Biochemist: The target is a chemoreceptor zinc-binding domain-containing protein from Thiotrichales, possibly just one domain of it.

Target sequence: MPNKAFFLMRLNEHIQYLKKIEATLAGKEDFQGSSHYDCQLGQWLYGTGIQEVADLQNKQAQQIFNSLFEPHERFHLVTQQLLEKQSTLDKPSIQLAITEMHKLSQILSQQLLALDALAMAKEKNES

Starting minibinder: SDDKIDKQIEKLKEILKEIVKLLKELIKSKPDDDDAKPYLDELDKLGDKLDDSRKELKELLKKQ

The predicted pose of the binder on its target:
């Protein structure tokens, strides 16, 4: 059973990754990024996350969890494009990619908060 | 201790909700101008606050 803040901690991992990307795009850091498998959120999604969400025994939670994979992979694709091609892409292309990065982060954040809410509802019903 | 854990979870949750609101503002802004800079600066500050809050929660959970 996940603890009371489990999904909030997974969301923190994403936010810290996003911060590193933002700082690197601003020239303040030299974060290389990682594949969607290798970041902390990805290690959870492709590792213990499958069983931990299944342990909630909640169909909606499983559906939300399954919906994380595509936007998460897309987030890494977009952020790697920015890291690699920022100096060569035209400004409108950079702008669109940054907006897409923020949109994908918003989607992931809302979905992880929804998982947290479902986990809290299960805990209340079982106590 | 459970009261401290619950309060810390609510603090973490509130910080995350503020970050989600900030992402909405960043989506609306033009990232190539100075209007986005205050939102990016706030994201950095809230991100630090978030990780500090997460560390505190983790310590409280270890003592359980």
């Amino acid at each position: 059973m996940p603890n009371k803040a489990f999904f909030l901690m997974r969301l923190n991992e994403h936010i810290q990754y996003l911060k590193k990307i933002e700082a690197t795009l601003a020239g303040k850091e030299d974060f290389q990024g990682s594949s969607h498998y290798d970041c902390q959120l990805g290690q959870w999604l492709y590792g213990t996350g499958i069983q931990e969400v299944a342990d909630l025994q909640n169909k909606q939670a499983q559906q939300i969890f399954n919906s994380l994979f595509e936007p998460h992979e897309r987030f890494h694709l977009v952020t790697q494009q920015l890291l690699e091609k920022q100096s060569t892409l035209d400004k409108p292309s950079i702008q669109l990619a940054i907006t897409e990065m923020h949109k994908l982060s918003q989607i992931l954040s809302q979905q992880l908060l929804a998982l947290d809410a479902l986990a809290m509802a299960k805990e209340k019903n079982e106590s | 201790s459970d009261d401290k854990i619950d309060k810390q979870i609510e603090k973490l949750k509130e910080i995350l909700k503020e970050i989600v609101k900030l992402l909405k503002e960043l989506i609306k802004s033009k990232p190539d101008d100075d209007d986005a800079k205050p939102y990016l600066d706030e994201l950095d500050k809230l991100g630090d606050k978030l990780d500090d809050s997460r560390k505190e929660l983790k310590e409280l959970l270890k003592k359980q």

Structural biologist: All structures and binding effects here are computed predictions, with no experimental measurement behind them.

Biochemist: The first step is Lys17Gln in the binder. What does it do to the strength of the complex?

Structural biologist: Nothing notable, by prediction. Neither lysine nor glutamine at this spot in helix 1 keeps a lasting contact with the target, so the charge seems dispensable. The starting design remains the running best.

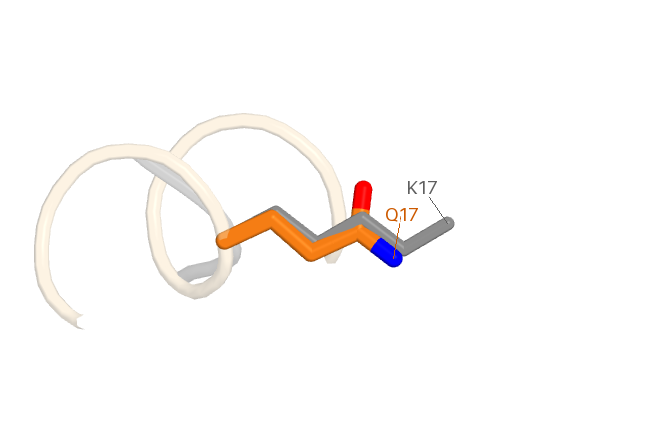
Lys17Gln, with no target residue near enough to draw; close-ups show the old side chain gray, the new one orange and target residues blue. Only one of the repeated predictions is pictured each time, with dashes for its possible hydrogen bonds; only those that persist from model to model count as bonds in the text.

Biochemist: True or false: Lys24Phe with Asp41Glu strengthens binding to the target.

Structural biologist: False; predicted binding is essentially unchanged. Lys24 in helix 1 rests against the target's Gln106, which the phenylalanine only grazes. Asp41 in helix 2 is marginal, and the glutamate finds no lasting partner. Neither edit is kept.

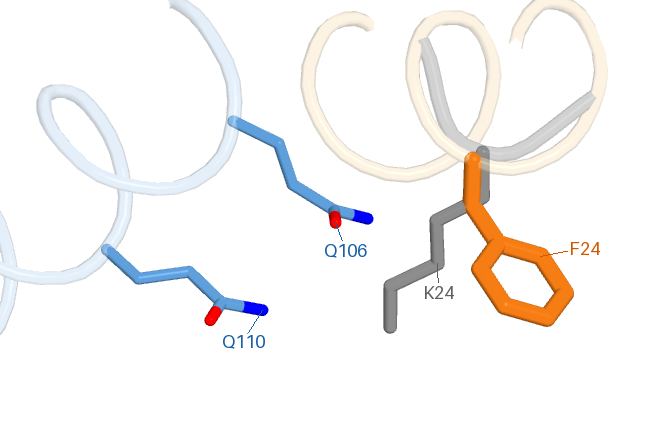
Lys24Phe beside the target's Gln106 and Gln110.

Biochemist: Briefly: Leu16Tyr and binding?

Structural biologist: No real effect is expected. Leu16 in helix 1 lies against the target's Leu8 and Leu11. Tyrosine preserves that, reaches the target's Asn12 and Leu113, and hydrogen-bonds to the backbone of Leu8 and Asn12. The site apparently has room for a ring, but the extra contacts bring no clear gain, so leucine stays.

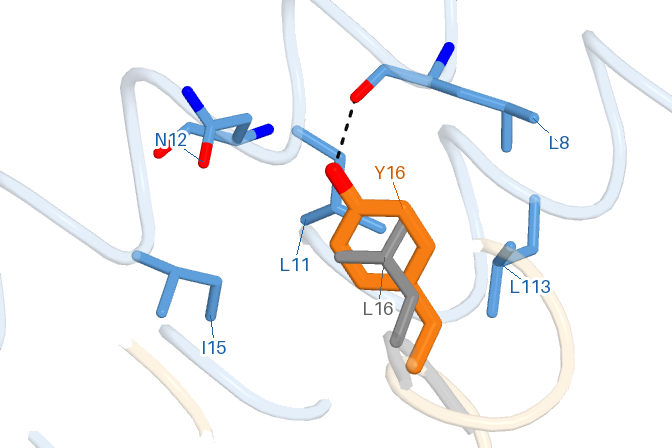
Leu16Tyr among the target's Leu8, Leu11, Asn12, Ile15 and Leu113.

Biochemist: What do Leu23Tyr and Ile27Met together do to the complex?

Structural biologist: They weaken it in the model. Both sit in helix 1. Leu23 lies against the target's Ser105 and Gln106, whereas tyrosine turns to Leu18, Glu22 and His102, hydrogen-bonding to Glu22. Methionine keeps Ile27's target partners, His102, Lys103 and Gln106. Meanwhile the binder's Leu12, Leu26 and Leu43 lose contacts, although others gain some. The ring may shift how the helix sits, but I can't blame either edit alone. Both are dropped.

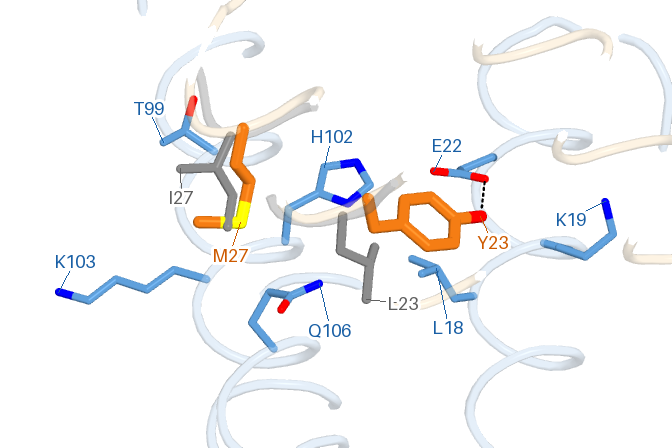
Leu23Tyr and Ile27Met near the target's Leu18, Glu22, His102, Lys103 and Gln106.

Biochemist: True or false: Asp32Phe strengthens binding.

Structural biologist: False; computed binding hardly moves. Asp32, in the loop between the binder's helices, forms a salt bridge with the target's Lys91. Phenylalanine gives that up and spreads across Lys91, Ile94, Gln95 and Ile98. Nonpolar contact may roughly repay the lost charge pair. The edit isn't kept.

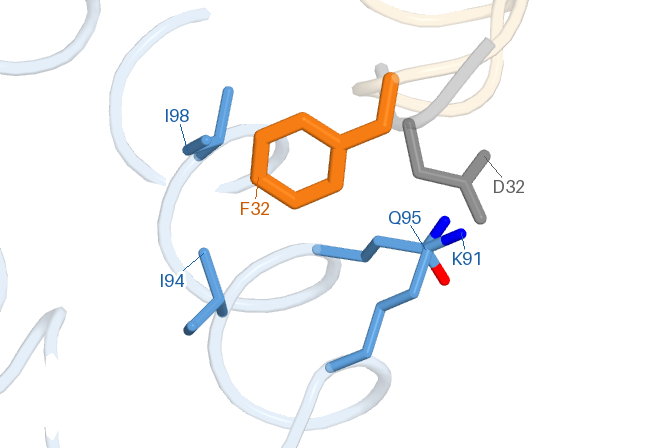
Asp32Phe with the target's Lys91, Ile94, Gln95 and Ile98.

Biochemist: Briefly: Leu26Val plus Leu40Val, and binding?

Structural biologist: No appreciable effect is predicted. Valine at 26, in helix 1, still meets the target's His102. Valine at 40, in helix 2, settles against the target's Glu22, which the leucine only brushes. Smaller nonpolar side chains seem adequate here, but we still hold the starting design.

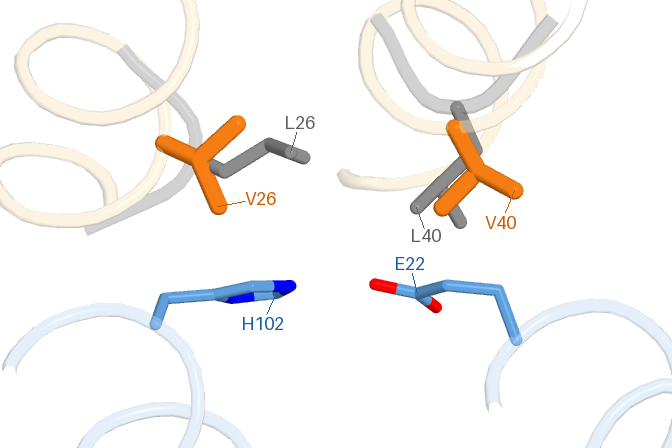
Leu26Val and Leu40Val with the target's Glu22 and His102.

Biochemist: What do Pro31Lys and Leu57His do to the strength of the complex?

Structural biologist: They are predicted to weaken it greatly. Before, the loop's Pro31 sits against the target's Gln95 and Ile98, and Leu57 in helix 2 against the target's Met9. The variant can't be placed reliably, so I have no new contacts to read. Putting polar groups on nonpolar contacts at both ends of the interface could be the cause. Both edits are discarded.

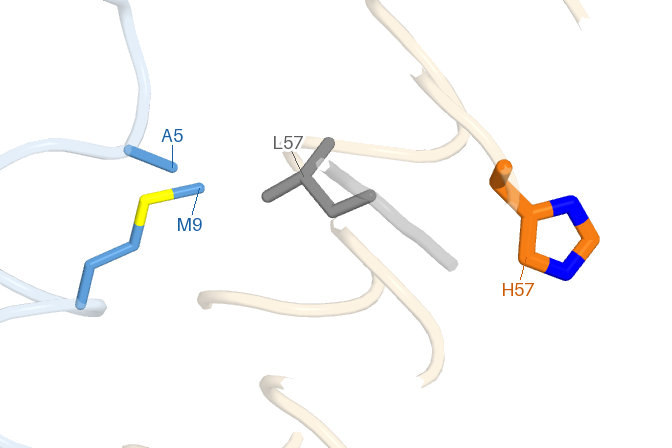
Leu57His, laid onto the earlier design's pose, near the target's Ala5 and Met9.

Biochemist: True or false: Asp32Gln strengthens binding to the target.

Structural biologist: True, predicted binding improves. Glutamine abandons the salt bridge with the target's Lys91 and leans on Ile98. The binder's Lys30 now touches the target's Gln95, and Pro31 gains a backbone hydrogen bond to it. Phenylalanine also removes the charge, without benefit, so I infer that the gain comes from how the loop settles around glutamine. This becomes the running best.

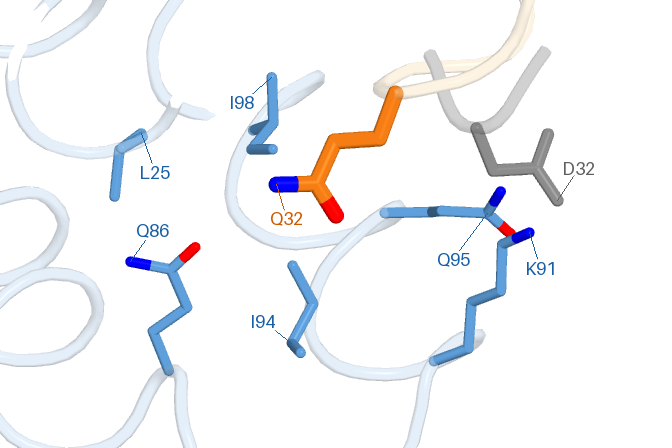
Asp32Gln near the target's Lys91, Ile94, Gln95 and Ile98.

Biochemist: Briefly: Gly47Trp on that background, and binding?

Structural biologist: It impairs modelled binding. Gly47 in helix 2 makes a backbone hydrogen bond to the target's Gln16. Tryptophan instead presses against the target's Ile15 and Lys19, and the binder's Asp44 loses its salt bridge to Lys19. Contacts along helix 1 shift too. The bulk probably prevents a close approach of helix 2, so glycine stays.

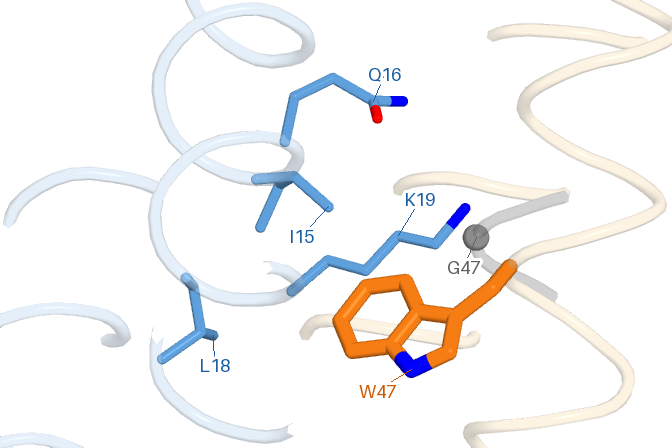
Gly47Trp with the target's Ile15, Gln16, Leu18 and Lys19.

Biochemist: What do Leu26Gln and Asp51Tyr do to the complex?

Structural biologist: The prediction is that they weaken it. Glutamine at 26 only skims the target's His102. Asp51 in helix 2 hydrogen-bonds to the target's Asn12 and rests against Gln16; tyrosine loses the bond and hardly reaches Gln16. The loop's Lys30 and Pro31 also lose their recent gains with the target's Gln95. Either edit could be responsible, and neither is carried forward.

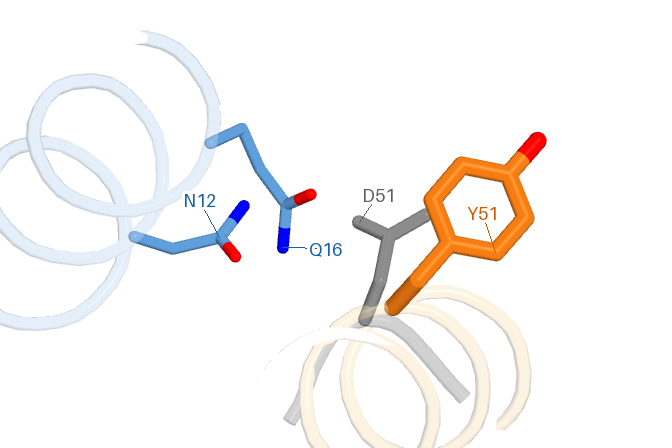
Asp51Tyr beside the target's Asn12 and Gln16.

Biochemist: True or false: Pro31Phe with Asp51Gln strengthens binding.

Structural biologist: False; computed binding gets weaker. Glutamine at 51 keeps the aspartate's contacts with the target's Asn12 and Gln16. Phenylalanine at 31 retains the backbone bond to the target's Gln95 and the contact with Ile98, but swings toward His102, while the binder's Lys30 and Gln32 lose their contacts. I suspect the loop misses its rigid proline, though the lost charge at 51 could matter too. The running best is unchanged.

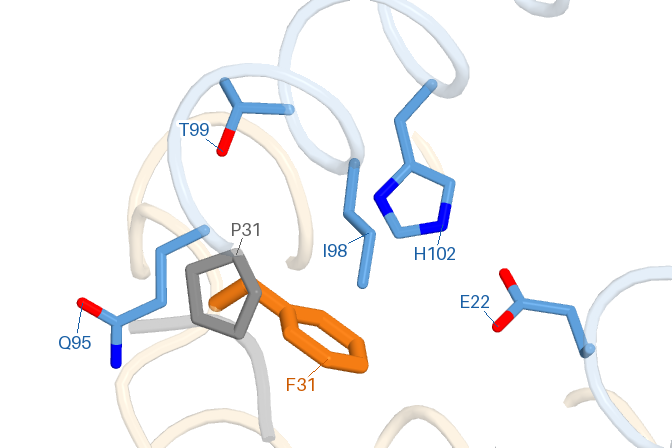
Pro31Phe near the target's Gln95, Ile98, Thr99 and His102.

Biochemist: Briefly: Lys45Asp and binding?

Structural biologist: No effect to speak of is predicted. Neither side chain at this helix 2 position engages the target, which probably explains why reversing the charge matters so little. Lysine stays.

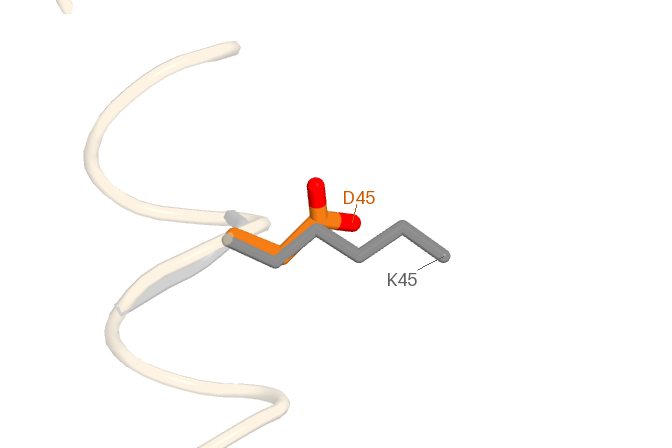
Lys45Asp, with no target residue close enough to show.

Biochemist: What do Leu16Arg and Leu26Ala do to the strength of the complex?

Structural biologist: They weaken it severely, by prediction. Leu16's contacts with the target's Leu8 and Leu11, and Leu26's with His102, give way to a complex too uncertain to interpret. Position 16 accepts tyrosine, so charge among leucines is a likelier problem than size. Alanine may also be too short for His102, and the two effects can't be separated. Both edits are dropped.

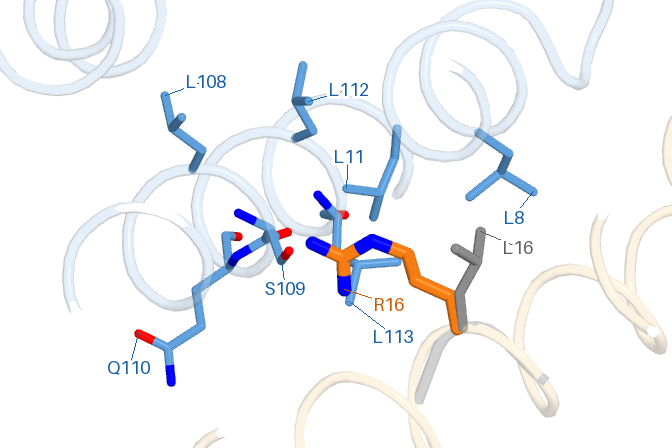
Leu16Arg, laid onto the earlier design's pose, near the target's Leu8, Leu11, Leu112 and Leu113.

Biochemist: True or false: Leu50Ala with Arg54Ala strengthens binding to the target.

Structural biologist: True, binding improves in the model. Both are in helix 2, where Leu50 touches the target's Asn12 and Ile15, and Arg54 touches Asn12. Ala50 only grazes Asn12, while Ala54 keeps that contact. Elsewhere the binder's Leu16 gains the target's Asn12, and Leu57 gains Ala5. Less bulk may let both helices sit closer, although the credit belongs to the pair. They join Gln32 in the new running best.

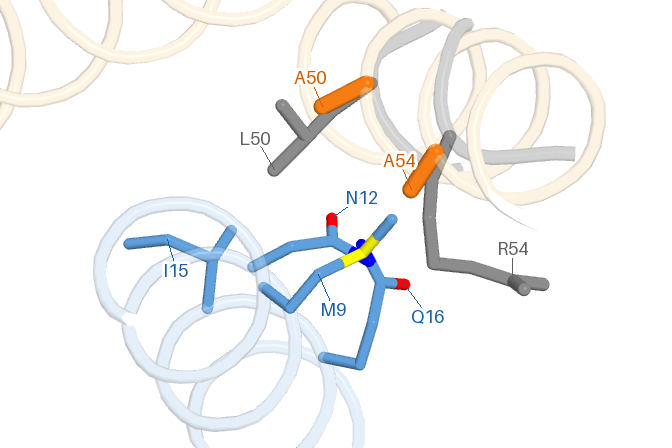
Leu50Ala and Arg54Ala with the target's Met9, Asn12, Ile15 and Gln16.

Biochemist: Briefly: Leu61Glu and binding?

Structural biologist: Expected binding is about the same. Near the end of helix 2, Leu61 only brushes the target's Asn3, Ala5 and Met9, and glutamate is similarly loose against Asn3 and Ala5. Nearby contacts reshuffle, but such a peripheral site can apparently take a charge. The edit isn't kept.

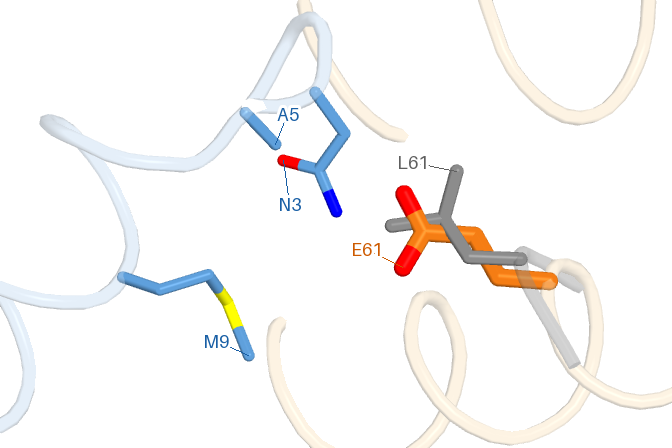
Leu61Glu near the target's Asn3, Ala5 and Met9.

Biochemist: What do Pro31His and Leu40His do to the complex?

Structural biologist: They are predicted to weaken it. Histidine at 31 hydrogen-bonds to the target's Thr99, giving up proline's contacts with Gln95 and Ile98. Histidine at 40 only skims the target's Glu22 and His102, where leucine now rests against Glu22. The binder's Asp33 gains a salt bridge to the target's Lys91, but the new polar bonds seem not to repay the lost fit. Neither edit is kept.

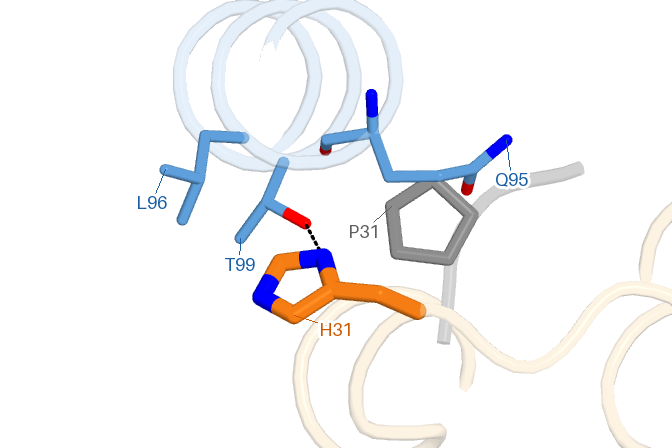
Pro31His, with the old binder laid onto the new pose, near the target's Gln95, Leu96 and Thr99.

Biochemist: Which design is best overall?

Structural biologist: The one carrying Asp32Gln, Leu50Ala and Arg54Ala. It is predicted to bind better than the start, with a confidently modelled interface.

Final sequence: SDDKIDKQIEKLKEILKEIVKLLKELIKSKPQDDDAKPYLDELDKLGDKADDSAKELKELLKKQ

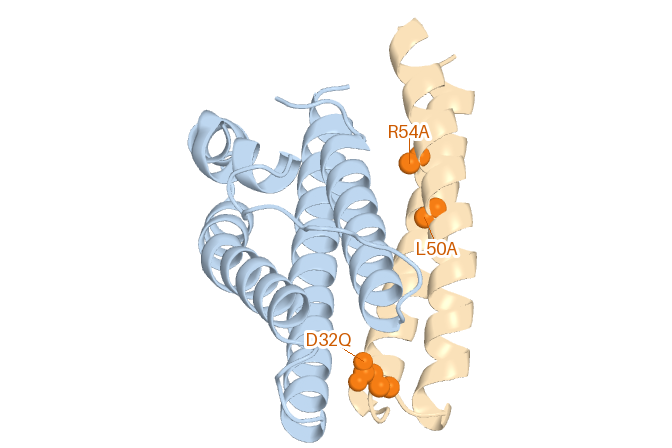
The whole final complex, with the target pale blue, the binder pale orange and side chains that differ from the start as orange spheres.

Biochemist: So what does this target want from a binder?

Structural biologist: The predictions favor a largely nonpolar face on helix 1. The binder's Leu12, Leu16 and Ile19 cover the target's Leu8, Leu11 and Ile15, while Leu23, Leu26 and Ile27 cover the stretch from His102 to Gln106. Tyrosine is tolerated at 16, and valine at 26 in the pair tried. In the loop, they favor Pro31 and Gln32 against the target's Gln95 and Ile98.

On helix 2, they favor small residues facing the target's Asn12 and Gln16: glycine at 47 and alanines together at 50 and 54. Asp51 bonds to the target's Asn12, and Leu57 meets Ala5 and Met9. Salt bridges join the binder's Asp44 and Asp48 to the target's Lys19, Asp6 to Lys4, and Lys13 to Asp116, though none of these is tested directly. Binder positions 17, 45 and 61 look permissive.

They argue against bulk at 47 and, less firmly because the edits come in pairs, against a charge at 16, a large ring at 23, or replacing Pro31 or Asp51. Added contacts alone don't reliably improve predicted binding, and a close fit seems to matter more.